Substitutions in a nanobody directed at MoaB

The target is the archaeal molybdenum cofactor biosynthesis protein MoaB.

Target sequence: MKMEEHKRHSYRLKFSVVTVSTTRNEKNDESGRLIMDILEKNGIEVSHYSIVKDDILEIRNALFSSAKRSDVIIFNGGTGISKNDVTPEALTPFLRHIPGFGEMFRLLSYQEIGVSAMMSRAIAGIFNGKVVFAIPGSPSACRLAVERIILPEINHIWYEINKE

Starting nanobody, numbered sequentially along the chain: EVQLLESGGGEVQPGGSLRLSCAASGSSSGFNIMSWYRQAPGKQREWVSTISSLGSTSYAESVKGRFTISRDNAKNTLYLQMSSLRAEDTAVYYCARIDWSLFSSPGVRIYWGQGTLVTVKP

Predicted starting complex, target first:
Amino acid sequence: MKMEEHKRHSYRLKFSVVTVSTTRNEKNDESGRLIMDILEKNGIEVSHYSIVKDDILEIRNALFSSAKRSDVIIFNGGTGISKNDVTPEALTPFLRHIPGFGEMFRLLSYQEIGVSAMMSRAIAGIFNGKVVFAIPGSPSACRLAVERIILPEINHIWYEINKE
Amino acid sequence: EVQLLESGGGEVQPGGSLRLSCAASGSSSGFNIMSWYRQAPGKQREWVSTISSLGSTSYAESVKGRFTISRDNAKNTLYLQMSSLRAEDTAVYYCARIDWSLFSSPGVRIYWGQGTLVTVKP
């Protein structure tokens, strides 16, 4: 009972959304807009939104900039296995890895797309006290990650990384 | 080991209501998420609703406003209150529990119930 009260502590977390794509812009970023719409419908402030190319330095600059403006950063795009998919490589050196996120994402994704889920390199981790997620760029993958994993668990995750 | 036992399925007329229950045996520390899934004949299993240990809920678009998920952590029981039932809600409903941890690998373990049949008469 008392442990459940600690887990129920309400936080006012600010979120950043970073779209990683060489081809998307603000007019056609369906996934970025979807993420922001879901967050805002749930009463969550989106304090920063940006689009960067599939480039290691641009992704890292977005990480650093977003960390200054928010508590949680969601990157969408660049998590596949193609040559241009470099989001995990850009972020991983700066993260204390949360292996459970990627495992959960692939488990849930498997229920919808089968073994093709193995091609998703979704990751999460902690950077300078901030929670960072990198997810695939498709609208269905973004909805799965945000509605079924991130939103249900983010307050519990925040509690766990900040408890003494 | 966690075991899940669903109950409360049955036949109902369109517009009717049912309450499903899922009793879980066993408990673990860390994160856990409980969900309902359903599978109609000849279809893929589909997600219906999820609730976190802290009570945060989410729903598939097809059931929003008609279904309510809840849990009683003291009784280790998950519920699904279904109302305004339609023919397309006919399916076997499965309870699922996902235990996960932040820093362990493997960090995820899923448990499934055996399912309970809900039939909405035409």

All structures are computed, and each binding outcome is a prediction drawn from them rather than a measurement.

The predicted grip of the p.Leu54Gly/p.Ile98Leu mutant on the target loosens relative to the starting design. Originally, binder Leu54 in CDR2 rests against target Lys7, Arg8 and His156, and binder Ile98 in CDR3 meets target Met104. The mutant cannot be placed reliably. Glycine removes a packing side chain and leucine reshapes another, so either could be responsible.

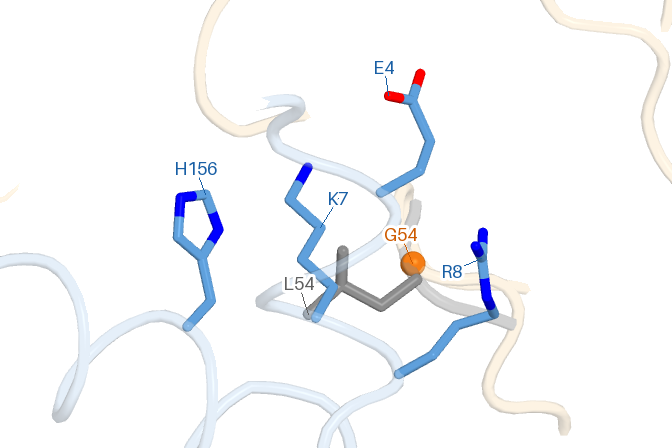
Close-up of p.Leu54Gly near target Lys7, Arg8 and His156, with the old residue gray, the new one orange and the target's residues blue. The close-ups each come from a single predicted structure, whose polar contacts are dashed; some don't hold up in repeat predictions, and the text doesn't count them.

Swapping in p.Ile33Val/p.Ser52Asp is expected to leave a much weaker binder. In the starting design, CDR1 Ile33 lies against target Glu153, while CDR2 Ser52 touches target Pro152 and hydrogen-bonds to its backbone. No dependable pose emerges for the mutant. Aspartate may be repelled by Glu153, and valine offers less packing surface.

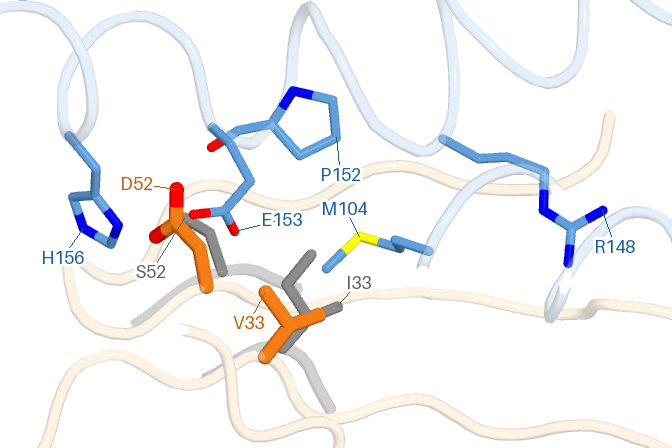
The p.Ile33Val/p.Ser52Asp sites with target Met104, Pro152 and Glu153.

Versus the starting design, p.Ser28Thr is predicted to be the stronger binder, and it becomes the current lead. Neither serine nor threonine at this CDR1 position holds a lasting contact with the target, so the contacts do not explain the gain.

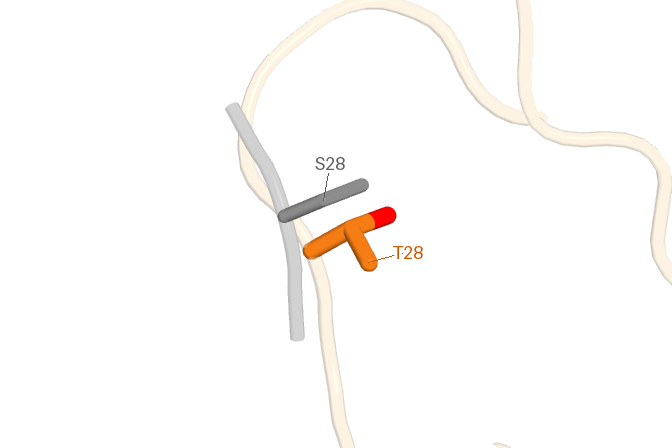
The p.Ser28Thr site, with no target residue close enough to draw.

For p.Gly30Thr/p.Ile33Leu, the computed verdict is strongly favorable, and both CDR1 substitutions are carried forward. Binder Thr30 grazes target Met3, His156 and Glu160, where glycine had no stable contact. Binder Leu33 keeps the contact with target Glu153 and also reaches Met104. Leucine against methionine is a plausible hydrophobic gain, although neither substitution is tested alone.

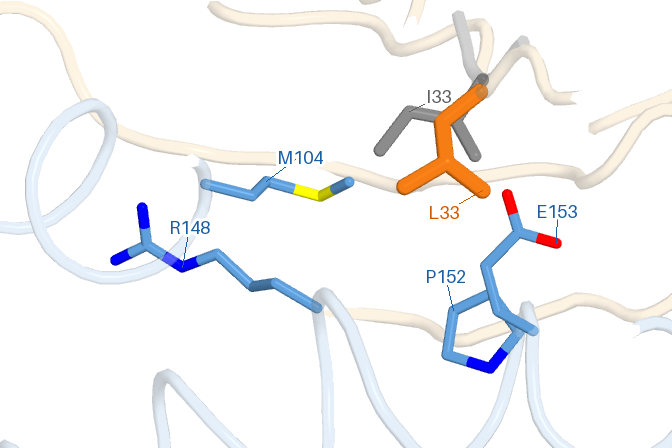
The p.Ile33Leu site with target Met104, Arg148, Pro152 and Glu153.

The modeled outcome of p.Phe31Tyr/p.Ser58Thr is a loss of engagement. Binder Phe31 in CDR1 sits against target His156 and Glu160, whereas tyrosine keeps the first contact and hydrogen-bonds to Glu160. In CDR2, Thr58 retains serine's bond to the target Glu147 backbone and its Pro152 contact, adding packing against Glu147 and Leu151. Binder Trp100, however, loses its hydrogen bond to target Glu153, which may outweigh these additions.

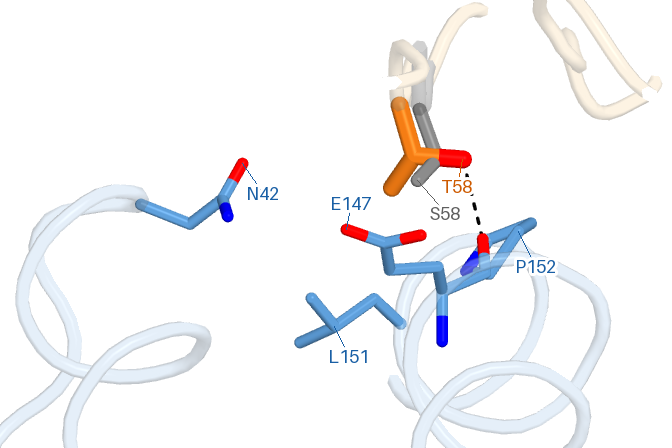
The p.Ser58Thr site with target Glu147, Leu151 and Pro152.

The p.Ser58Asn mutant is predicted to bind more loosely than the current lead. Asparagine preserves the backbone bond to target Glu147 and leans on that residue, but gives up serine's contact with Pro152. The longer polar side chain probably fits less well beside the proline ring.

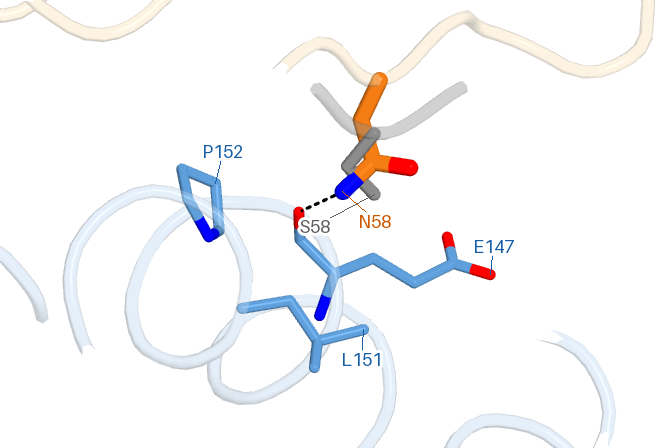
The p.Ser58Asn site with target Glu147, Leu151 and Pro152.

With p.Trp100Phe, the modeled grip loosens sharply. Binder Trp100 in CDR3 spans target Gly100, Met104, Glu153 and Ile157 and hydrogen-bonds to Glu153. Phenylalanine, smaller and lacking the ring NH, keeps only the packing against Met104 and Glu153. Binder Trp47, Leu54 and Ser58 also lose contact with target Glu147, Met3 and Pro152, respectively, suggesting that Trp100 helps seat the wider interface.

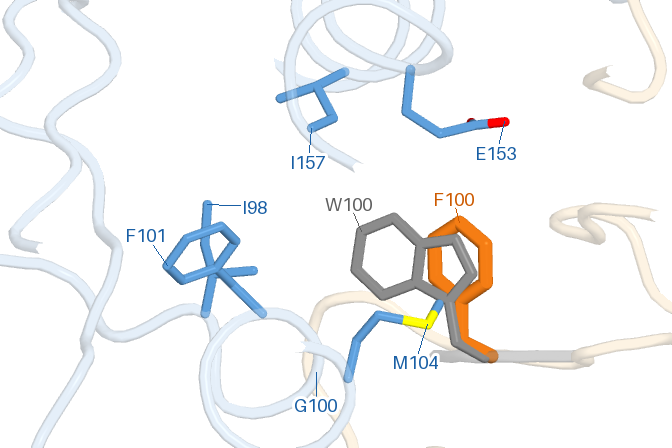
The p.Trp100Phe site with target Gly100, Met104, Glu153 and Ile157.

Introducing p.Phe103Lys is expected to weaken binding. Binder Phe103 in CDR3 lies against target Arg96 and Ile126, whereas lysine only brushes Pro99. Binder Ser58 also parts from target Pro152. A positive charge near Arg96 may matter more than the loss of the ring itself.

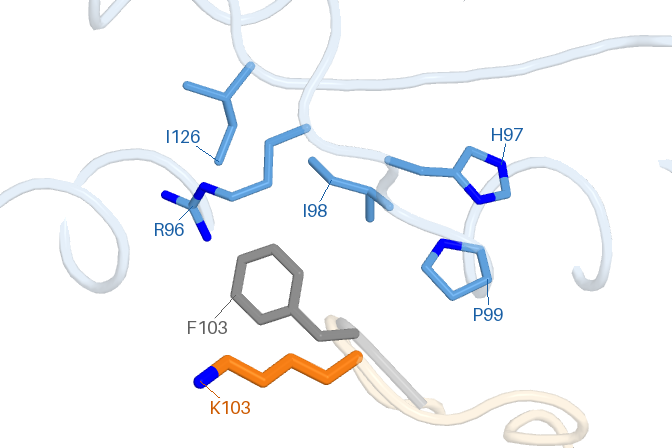
The p.Phe103Lys site with target Arg96, Pro99 and Ile126.

Versus the current lead, p.Leu102Asn is predicted to be the weaker binder. Binder Leu102 in CDR3 nestles against target Ile98 and Ile157, while asparagine finds no steady partner. Binder Phe31 also loses target Glu160, and binder Phe103 loses target Arg96 and Ile126. A polar amide appears poorly suited to this hydrophobic patch.

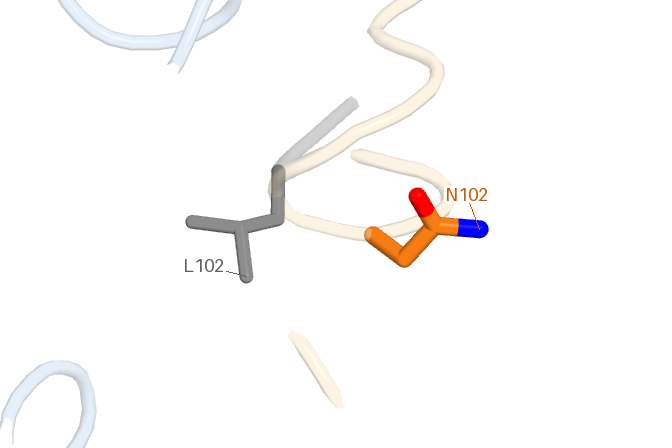
The p.Leu102Asn site, with the earlier binder laid onto the new pose and no target residue close enough to draw.

For p.Ser52Lys/p.Ile98Arg, the computed verdict is strongly unfavorable. In the current lead, binder Ser52 bonds to the target Pro152 backbone, and binder Ile98 contacts target Met104 and Leu108. The mutant's placement is too uncertain to assign contacts. Lysine may crowd the space serine occupies, and arginine would bring charge to a nonpolar surface.

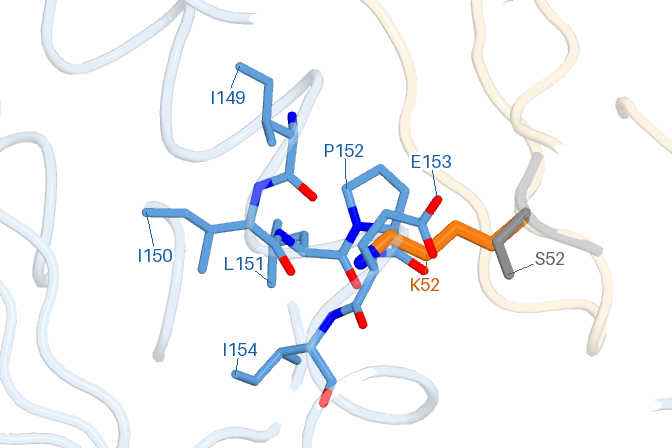
The p.Ser52Lys site, laid onto the earlier design's pose, with target Leu151, Pro152 and Glu153.

The predicted outcome of p.Tyr59His/p.Ser104Trp is a large loss of engagement. CDR2 Tyr59 only skims target Glu147, and CDR3 Ser104 lightly touches target Pro99, Gly100 and Glu103. Neither replacement holds a contact. Although binder Leu54 gains target His6, hydrogen bonds disappear between binder Trp100 and target Glu153 and between the binder Gly107 backbone and target Glu103. The bulky tryptophan may distort CDR3, but a contribution from histidine cannot be excluded.

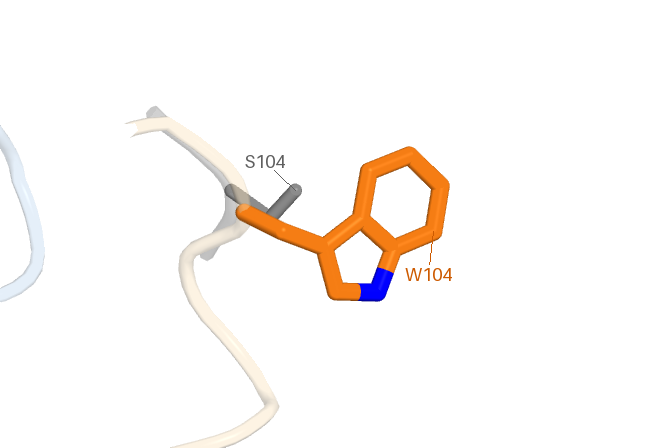
The p.Ser104Trp site, with no target residue within drawing range.

The p.Ser56Glu/p.Ser105Phe mutant is modeled as a looser binder than the current lead. CDR2 Glu56 keeps serine's contact with target Pro152 and adds a hydrogen bond to Asn155. CDR3 Ser105 touches target Pro99 and hydrogen-bonds to Glu103, whereas phenylalanine merely rests against Glu103. Binder Ser58 also loses target Pro152. The cost cannot be assigned to either substitution alone.

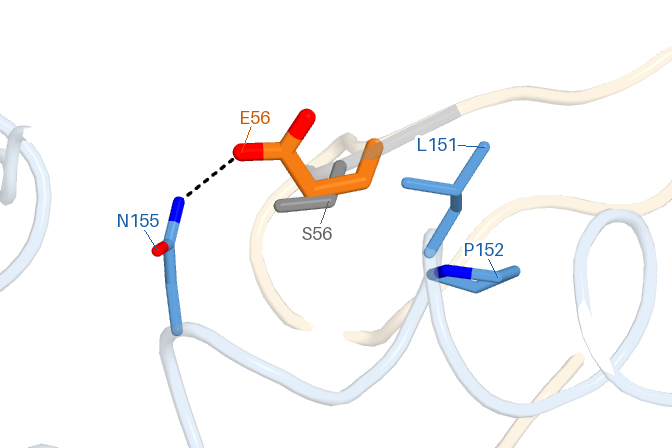
The p.Ser56Glu site with target Leu151, Pro152 and Asn155.

The predicted grip of p.Leu54Trp/p.Ser58Thr tightens, and both CDR2 substitutions join the current lead. Where binder Leu54 meets target Met3 and His156, tryptophan spreads across Arg8, Asn155, His156 and Tyr159 and hydrogen-bonds to His156. Binder Thr58 again adds packing against target Glu147 and Leu151, while framework Trp47 loses its Glu147 contact. The broad indole ring seems suited to this partly aromatic, partly polar surface. Threonine also appeared in a less favorable pair, so its own contribution is unresolved.

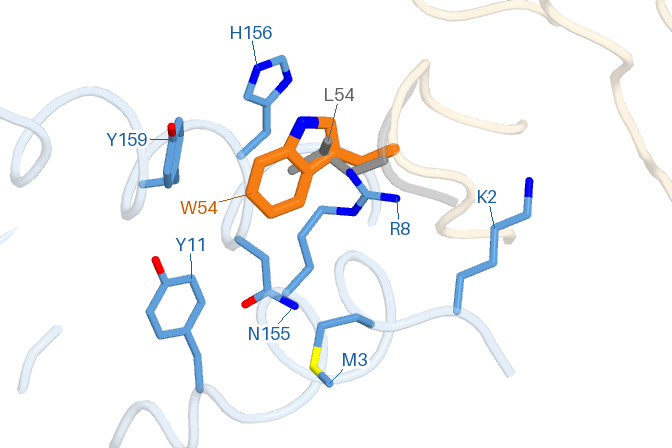
The p.Leu54Trp site with target Arg8, Asn155, His156 and Tyr159.

Swapping in p.Thr30Ile/p.Ile98Gln is expected to leave a far weaker binder. In the current lead, binder Thr30 grazes target His156 and Glu160, and binder Ile98 lies against target Met104 and Leu108. The mutant yields no trustworthy pose. A polar glutamine facing those hydrophobic residues is a plausible cause, though it is not isolated.

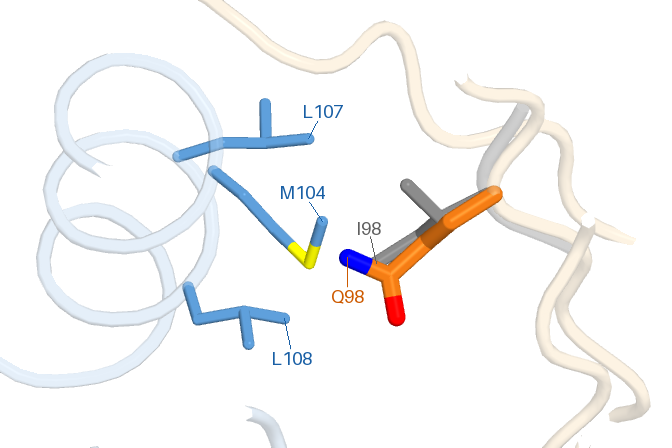
The p.Ile98Gln site, laid onto the earlier design's pose, with target Met104, Leu107 and Leu108.

For p.Phe103Ser/p.Ser105Asp, the computed verdict is about neutral, and the current lead stands. Binder Ser103 trades phenylalanine's packing against target Arg96 and Ile126 for glancing contact with Pro99 and Gly100. Binder Asp105 loses serine's contacts with target Pro99 and Glu103. The backbones of binder Gly107 and Val108 also release Glu103, and binder Leu102 loses target Ile157. New packing of binder Trp47 against target Glu147 and binder Ser104 against target Pro99 may compensate, but the contacts do not fully explain this tolerance.

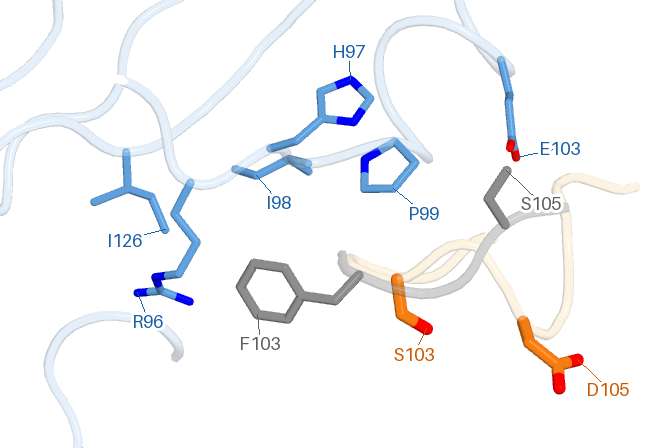
The p.Phe103Ser/p.Ser105Asp sites with target Arg96, Pro99, Glu103 and Ile126.

The best design overall is p.Ser28Thr/p.Gly30Thr/p.Ile33Leu/p.Leu54Trp/p.Ser58Thr. Its interface is modeled with confidence, and it is predicted to bind far better than the starting nanobody.

Final sequence: EVQLLESGGGEVQPGGSLRLSCAASGSTSTFNLMSWYRQAPGKQREWVSTISSWGSTTYAESVKGRFTISRDNAKNTLYLQMSSLRAEDTAVYYCARIDWSLFSSPGVRIYWGQGTLVTVKP

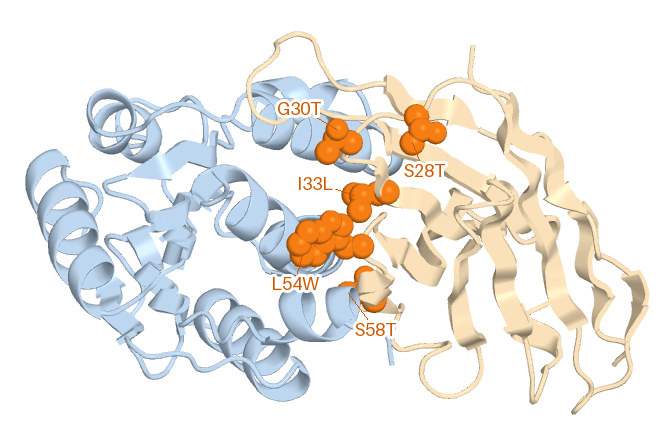
The final complex, with the target pale blue, the binder pale orange and side chains that differ from the start as orange spheres.

The predictions favor a binder that covers the target's helical surface around Met104 and Pro152 to Ile157 with nonpolar side chains and well-placed hydrogen bonds. Single substitutions support tryptophan at binder position 100, hydrophobic leucine at 102 and, for unclear reasons, threonine at 28. Position 58 appears to suit a small hydroxyl side chain better than asparagine. Paired substitutions suggest, less directly, threonine at 30, leucine at 33, a small serine at 52, a broad tryptophan at 54 and isoleucine at 98.

The predictions disfavor a smaller ring at binder position 100, a polar amide at 102 and lysine at 103, although serine at 103 is tolerated alongside aspartate at 105. With the caution owed to pairs, they also argue against charge at 52, glycine at 54, replacing isoleucine at 98, and bulky aromatics at 104 or 105.